# Substitutions in a minibinder against a Lentzea DUF4265 protein

The target is a DUF4265 domain-containing protein from Lentzea.

Target sequence: MIGNMSSARTVILIVAGHKRNGEPSFEELLVDDLTGGRYHVVAAPGLAGGIAAGDVIAYDEGKRTFEVVERGGNLCVQLYGPHQVTKELVAEVNRLGGTFDGATELNSVYSIPVTATFPVVEKLFRDFVTAWPGTDWYFGNVYDPADDETPLNWWVKQ

Starting binder sequence: SSMVEVILIFFKKYPDLKEDVIEALMEKYGGSREDYKGLDDEELAEKYGIRVIRIAFKQFPEEMEEVAKEVQNQ

Backbone model:
Amino acid sequence: MIGNMSSARTVILIVAGHKRNGEPSFEELLVDDLTGGRYHVVAAPGLAGGIAAGDVIAYDEGKRTFEVVERGGNLCVQLYGPHQVTKELVAEVNRLGGTFDGATELNSVYSIPVTATFPVVEKLFRDFVTAWPGTDWYFGNVYDPADDETPLNWWVKQ
Amino acid sequence: SSMVEVILIFFKKYPDLKEDVIEALMEKYGGSREDYKGLDDEELAEKYGIRVIRIAFKQFPEEMEEVAKEVQNQ
Repeated sequence: MIGNMSSARTVILIVAGHKRNGEPSFEELLVDDLTGGRYHVVAAPGLAGGIAAGDVIAYDEGKRTFEVVERGGNLCVQLYGPHQVTKELVAEVNRLGGTFDGATELNSVYSIPVTATFPVVEKLFRDFVTAWPGTDWYFGNVYDPADDETPLNWWVKQ
Repeated sequence: SSMVEVILIFFKKYPDLKEDVIEALMEKYGGSREDYKGLDDEELAEKYGIRVIRIAFKQFPEEMEEVAKEVQNQ
């Protein structure tokens, strides 16, 4: 494609939850602007659910809400609790074709292609939390964020 | 330090927010208020830790920033 339209790399705010007074809470999301209210997600969010790096979203600028309009094929793994992002963990994530997408003092987030398979990704993070007591992990984009129980099934082929 | 210790600091600093967390647990995951309220802070944090910490980050982000500072300071 001549004159690639894909990319002003930027940060948008997305609703991650709601405070007790009903006001939204927000998370910064690193994206590429595709114009027309559409964005390509560059890095998986650490808190928001139902979204991962590689997805294309339709973004409501006024509400700061999003709808995923195209799946990028990555699992979002959110790791919680005080820990270090070790070189060994990042190397294993990279070996599976994934990336380390960011961290704070209390969480970190990773993107891994679903083609690595659920058992492999689950084993990696199970082994990490066993070796780093007091942590736990969650797939950010496997279950519907409303109930954390209903599968989104975007990885299921016809 | 651990995710349980982070949650315990949150409940200690903001004891009135435990009820809000229980409401969020009930709304999202079901269960009775009595079952959740029957757990002390440590039991709640151990049994439901990842659910509690995600609720805390999403609903109480400013409070969790203060908790993070305290965890760093010991």

All structures and outcomes here are computed predictions, and none has been measured in an experiment.

## Variant 1: Ile50Leu

Problem. Say whether Ile50Leu is predicted to hurt or help the starting design's binding to the target.

Solution. It helps in the model, and this variant becomes the running best. In the binder's fourth helix, leucine rests against the target's Tyr80 and Asp136, as isoleucine did. Unchanged partners leave the gain unexplained, though leucine generally suits a helix better and may fit more comfortably. Elsewhere, binder Gln59 gains a hydrogen bond to the backbone of target His18, while binder Glu62 loses its salt bridge to target Lys19.

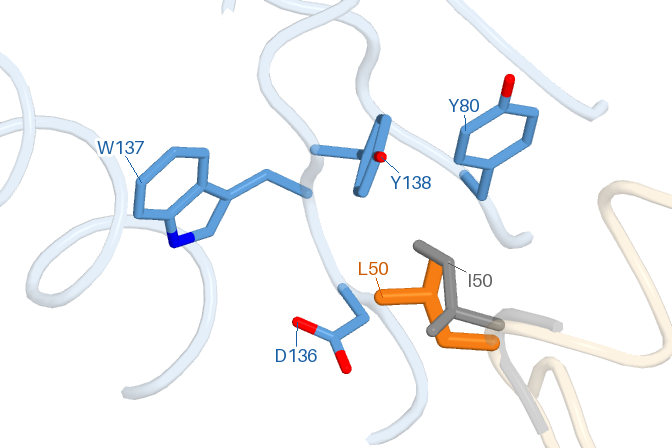
Ile50Leu near Tyr80, Asp136 and Tyr138, with the old side chain in gray, the new one in orange and target residues in blue. Throughout, dashed lines are the polar contacts of just the one model drawn; the text goes by what most predictions agree on, which may be fewer bonds.

## Variant 2: Met3Ile

Problem. Describe the change in predicted affinity resulting from Met3Ile.

Solution. Predicted affinity holds steady, so Met3 stays. This residue in the binder's first helix makes a backbone-to-backbone hydrogen bond with target Gly134 and touches target Asp136. Isoleucine keeps both interactions and also reaches the target's Tyr80 and Thr135. Either hydrophobic side chain seems adequate.

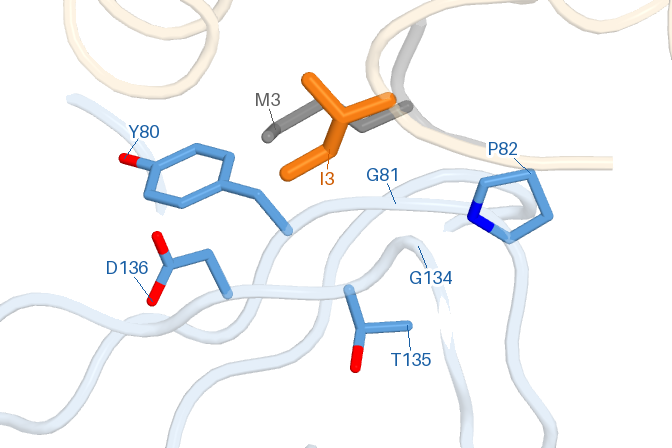
Met3Ile with the target's Tyr80, Gly134, Thr135 and Asp136.

## Variant 3: Arg54Tyr + Phe57Met

Problem. Identify the impact of Arg54Tyr + Phe57Met on this binder's predicted binding strength.

Solution. Predicted binding strength decreases sharply, and the pair is dropped. Both positions lie in the fourth helix. Tyr54 still meets the target's Tyr80 and Tyr138 but cannot reproduce arginine's salt bridge to target Asp148. Met57 keeps phenylalanine's target partners, Leu47, Tyr80, Leu106 and Asn107. The missing charge is a plausible cause, but neither substitution is isolated, and binder Met3 also loses its backbone hydrogen bond.

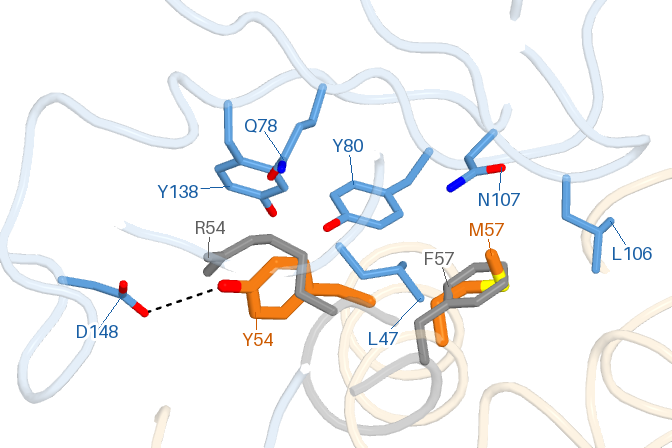
Arg54Tyr + Phe57Met with the target's Leu47, Tyr80, Leu106, Tyr138 and Asp148.

## Variant 4: Tyr29Phe + Phe57Tyr

Problem. Is this binder predicted to be improved by Tyr29Phe + Phe57Tyr?

Solution. It appears not; little changes, and the running best stands. In the second helix, Phe29 still lies against target Asp148 but lacks the hydroxyl that hydrogen-bonded to it. Tyr57 retains the old ring's contacts and adds a hydrogen bond to target Thr104. The two effects may cancel, or both may be small.

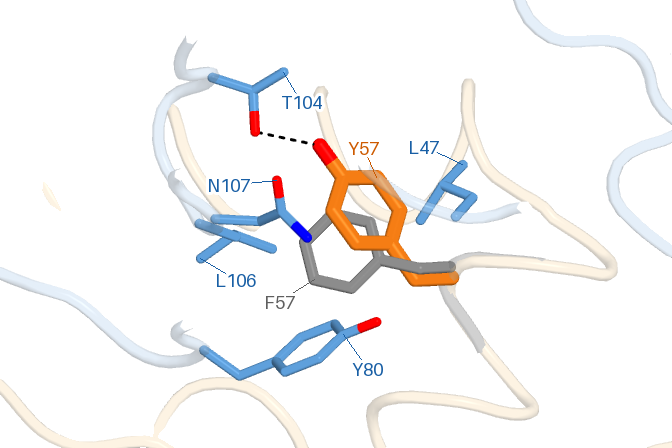
Phe57Tyr with the target's Leu47, Tyr80, Thr104 and Leu106.

## Variant 5: Gln59Tyr

Problem. Say whether Gln59Tyr is expected to hurt or help binding.

Solution. It hurts predicted binding, so Gln59 stays. At the end of the fourth helix, glutamine touches the target's His18 and Lys19 and hydrogen-bonds to the His18 backbone. Tyrosine gives these up and meets only target Gly17. A large, rigid ring may be hard to accommodate along this polar stretch.

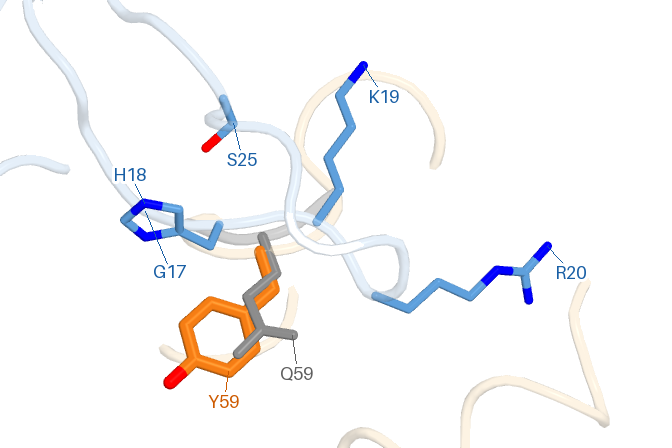
Gln59Tyr with the target's Gly17, His18 and Lys19.

## Variant 6: Ser1Met

Problem. What change in predicted affinity results from Ser1Met?

Solution. Predicted affinity is about level, and Ser1 is retained. At the binder's N-terminus, both residues touch target Pro82, and the longer side chain finds no further partner. Binder Gln59 loses its hydrogen bond here too, which suggests that this bond alone does not explain variant 5.

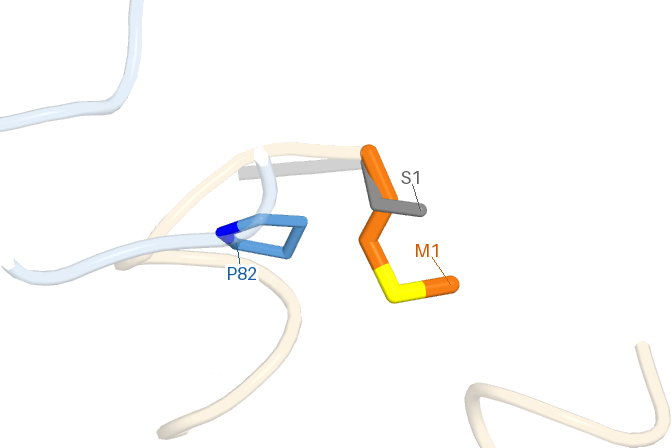
Ser1Met beside the target's Pro82.

## Variant 7: Phe57Leu + Lys58Ile

Problem. Identify the impact of Phe57Leu + Lys58Ile on modelled binding strength.

Solution. Modelled binding strength increases, making this the running best. Leu57 keeps the hydrophobic contacts with the target's Leu47 and Tyr80 while withdrawing from Leu106 and Asn107. Next door, Ile58 preserves the backbone hydrogen bond to target Ser25 and lies against target Gly17, where lysine lay against Leu47. Elsewhere, target Arg20 switches its salt bridge from binder Asp20 to binder Glu27.

Compact hydrophobic side chains may let the fourth helix settle better against the target, but the credit belongs to the pair.

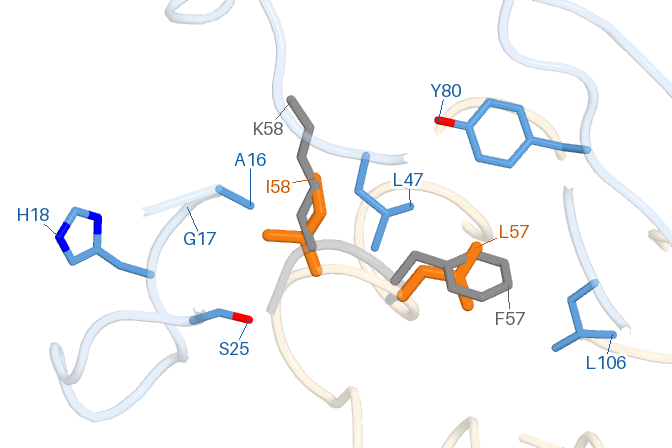
Phe57Leu + Lys58Ile with the target's Gly17, Ser25, Leu47 and Tyr80.

## Variant 8: Leu57Val + Pro61Arg

Problem. Do the predictions show this binder improved by Leu57Val + Pro61Arg?

Solution. It appears not; predicted binding worsens, and neither is kept. The shorter Val57 touches the target's Leu47 and Leu106 but loses Tyr80. At the start of the fifth helix, Arg61 trades proline's contact with target Lys19 for one with Leu47 and a hydrogen bond to the target's Phe26 backbone. Losing Tyr80 could be costly, as could removing a proline that may shape the turn between helices.

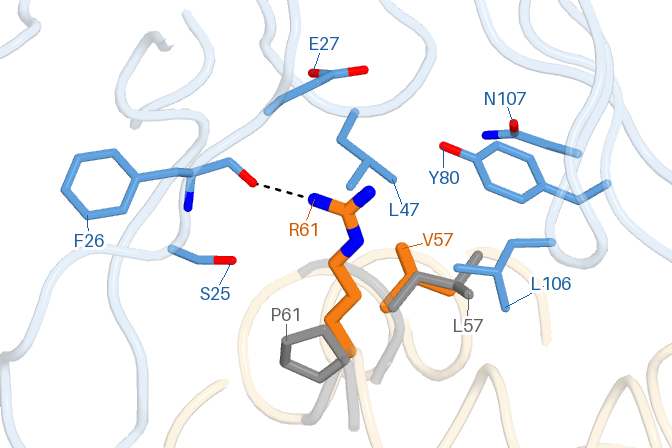
Leu57Val + Pro61Arg with the target's Phe26, Leu47, Tyr80 and Leu106.

## Variant 9: Met3Thr + Pro61Trp

Problem. Say whether Met3Thr + Pro61Trp hurts or helps predicted binding.

Solution. It hurts predicted binding badly and is discarded. Thr3 hydrogen-bonds to the backbone of target Gly134, but the backbone-to-backbone bond and the contact with target Asp136 are gone. Trp61 leaves target Lys19 for Leu47 and Thr104. The binder's Ser1 and Val6 also lose target Pro82, suggesting a shifted first helix. Either substitution could be responsible.

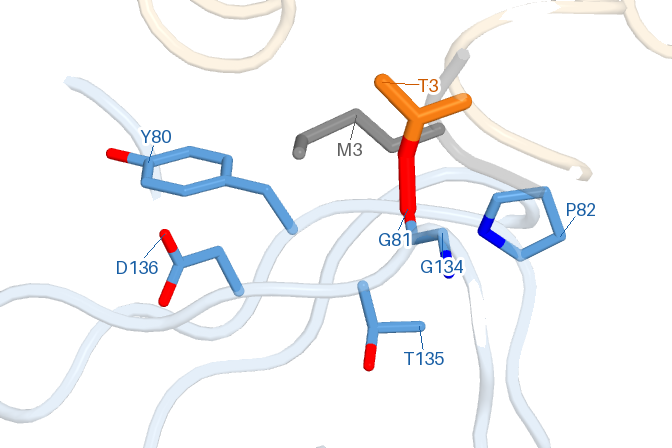
Met3Thr with the target's Pro82, Gly134 and Asp136.

## Variant 10: Leu57Asn + Gln72Met

Problem. Describe how predicted affinity responds to Leu57Asn + Gln72Met.

Solution. Predicted affinity falls steeply, so the running best is unchanged. Asn57 keeps target Leu47 but loses Tyr80. Met72, late in the fifth helix, touches target Glu105 just as glutamine did. A polar amide in a hydrophobic patch is the likelier culprit, although this pair cannot prove it.

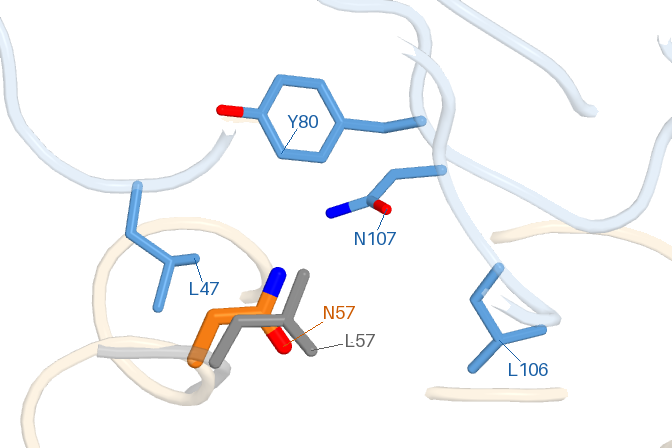
Leu57Asn with the target's Leu47 and Tyr80.

## Variant 11: Tyr29Arg

Problem. Identify the impact of Tyr29Arg on computed binding strength.

Solution. Computed binding strength decreases, and Tyr29 stays. Tyrosine both rests on target Asp148 and hydrogen-bonds to it. Arginine, despite its complementary charge, makes no lasting contact with the target, and a new salt bridge from binder Arg51 to Asp148 does not make up the loss. Since phenylalanine was tolerated in variant 4's pair, the ring may matter more than its hydroxyl.

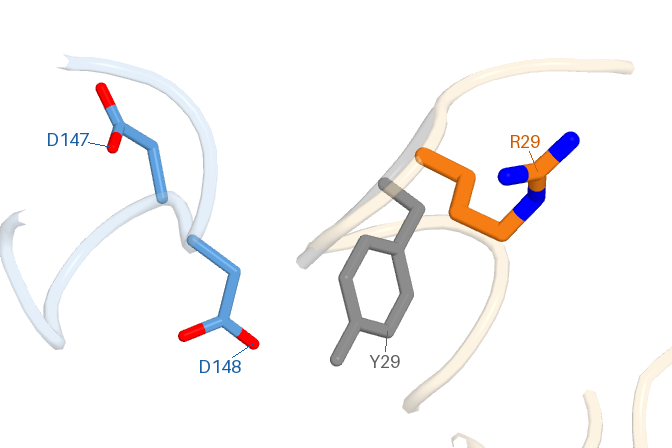
Tyr29Arg near the target's Asp147 and Asp148.

## Variant 12: Ala24Asp + Glu62Gln

Problem. Is this binder expected to be improved by Ala24Asp + Glu62Gln?

Solution. It appears not; the prediction scarcely moves, and the pair is set aside. In the second helix, Ala24 only grazes target Arg20, whereas aspartate forms a salt bridge with it. In the fifth, Gln62 gives up glutamate's salt bridge to target Lys19. The exchange may be even, or these charge pairs may contribute little.

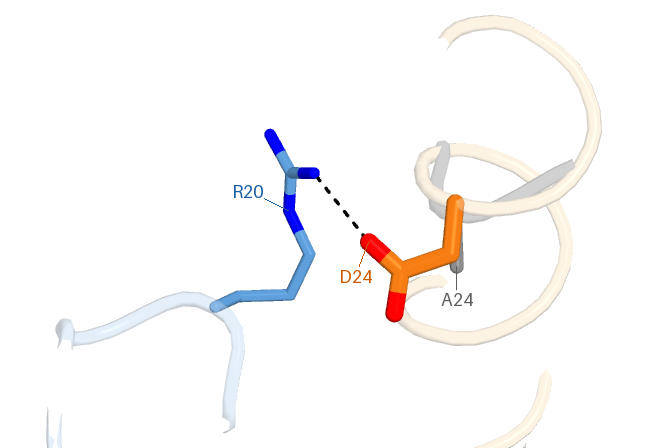
Ala24Asp beside the target's Arg20.

## Variant 13: Leu57Tyr

Problem. Say whether Leu57Tyr hurts or helps binding in the model.

Solution. It hurts modelled binding, so Leu57 stays. Tyrosine keeps the target's Leu47 and Tyr80 and adds Leu106, so lost contacts cannot explain the result. It was tolerated in variant 4, but there it replaced another aromatic residue. This direct comparison suggests that leucine fits the site better than a bulky ring, at least alongside binder Ile58.

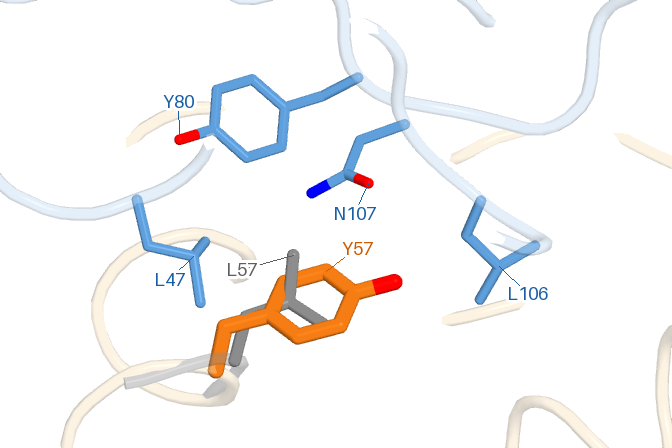
Leu57Tyr with the target's Leu47, Tyr80 and Leu106.

## Variant 14: Met3Gly + Arg54Phe

Problem. Describe the change in predicted affinity resulting from Met3Gly + Arg54Phe.

Solution. Predicted affinity falls a long way, and both are rejected. The binder can no longer be placed reliably on the target, so its new contacts are unknown. Glycine removes the side chain that met target Asp136 and tends to destabilize helices, while phenylalanine cannot form a salt bridge with target Asp148. Either or both may contribute.

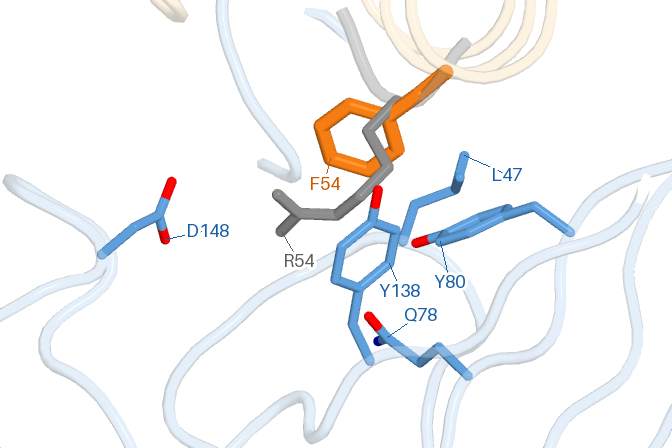
Arg54Phe with the target's Tyr80, Tyr138 and Asp148.

## Variant 15: Arg54Lys

Problem. What impact does Arg54Lys have on predicted binding strength?

Solution. Predicted binding strength is essentially unaffected, and Arg54 remains. Lysine reproduces arginine's contacts with the target's Tyr80 and Tyr138 and its salt bridge to Asp148. Together with variants 3 and 14, this suggests that the site suits a long side chain with a positive tip.

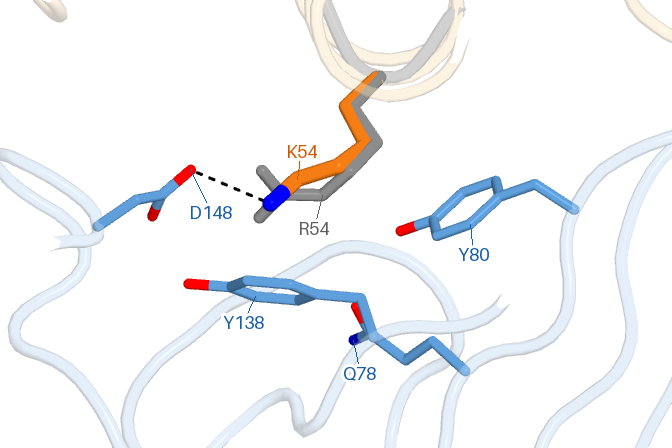
Arg54Lys with the target's Tyr80, Tyr138 and Asp148.

## Variant 16: Ala24Gly + Gln59Ala

Problem. Is the binder predicted to benefit from Ala24Gly + Gln59Ala?

Solution. It appears not; the result is much the same, and the running best holds. Gly24 loses alanine's slight touch on target Arg20. Gln59 by now only brushes the target's His18, Lys19 and Arg20, and alanine still brushes His18 and Lys19. Both positions seem peripheral, consistent with bulk being the trouble in variant 5.

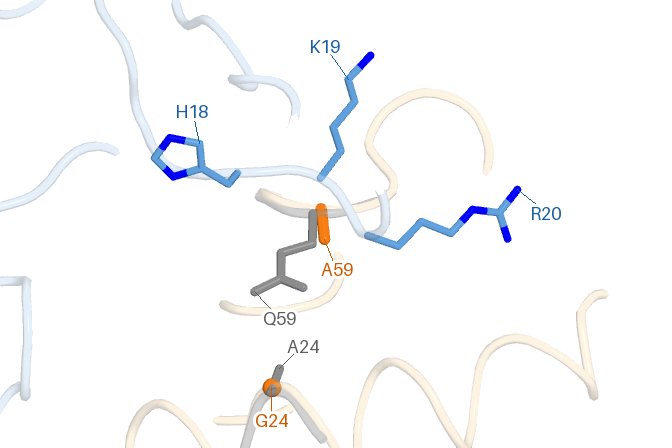
Ala24Gly + Gln59Ala with the target's His18, Lys19 and Arg20.

## Variant 17: Phe60Trp

Problem. Say whether Phe60Trp is predicted to hurt or help binding.

Solution. Neither, by prediction, so Phe60 stays. From the loop between the binder's fourth and fifth helices, either ring leans on target Arg20. Aromatic rings often pair well with arginine, but the larger one offers no evident advantage.

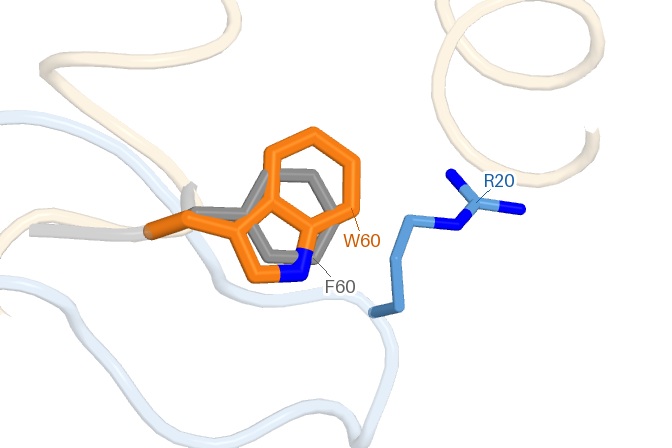
Phe60Trp beside the target's Arg20.

## Variant 18: Phe60Asn

Problem. Describe the effect of Phe60Asn on predicted affinity.

Solution. Predicted affinity holds about steady, and the substitution is not adopted. Asparagine loses the ring's contact with target Arg20, and binder Glu27 loses its salt bridge to the same residue. These interactions may be dispensable, or offset by new ones from binder Ile58 to target Leu47 and binder Met64 to target Leu106.

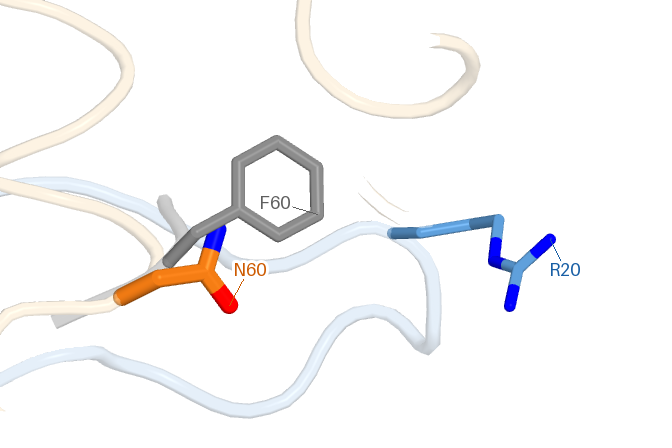
Phe60Asn near the target's Arg20.

## The final design

The overall best is variant 7, carrying Ile50Leu + Phe57Leu + Lys58Ile. It is predicted to bind far better than the starting design, with a confidently modelled interface.

Final binder sequence: SSMVEVILIFFKKYPDLKEDVIEALMEKYGGSREDYKGLDDEELAEKYGLRVIRIALIQFPEEMEEVAKEVQNQ

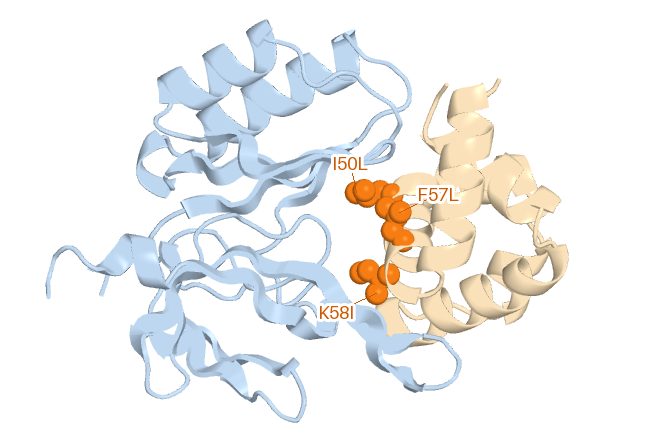
The whole final complex, with the target in pale blue, the binder in pale orange and the side chains of Ile50Leu + Phe57Leu + Lys58Ile as orange spheres.

## What this target wants

The predictions favor a largely hydrophobic fourth helix laid across the target's Tyr80 and Leu47, using binder positions 50, 53, 54 and 57. Leucine is preferred to isoleucine at 50. At 57, leucine accompanied by Ile58 does best, while tyrosine does worse, as do pairs containing valine or asparagine.

Around target Asp148, they favor arginine or lysine at binder position 54 and an aromatic ring at 29, alongside the salt bridge from binder Lys28. At binder position 3, methionine or isoleucine preserves the backbone hydrogen bond to target Gly134. Binder positions 1, 24, 60 and 62 appear tolerant of the changes tried.

The predictions argue against arginine at binder position 29 and tyrosine at 59. They also caution against aromatics at 54, threonine or glycine at 3, and replacing Pro61, although those changes were seen only in pairs.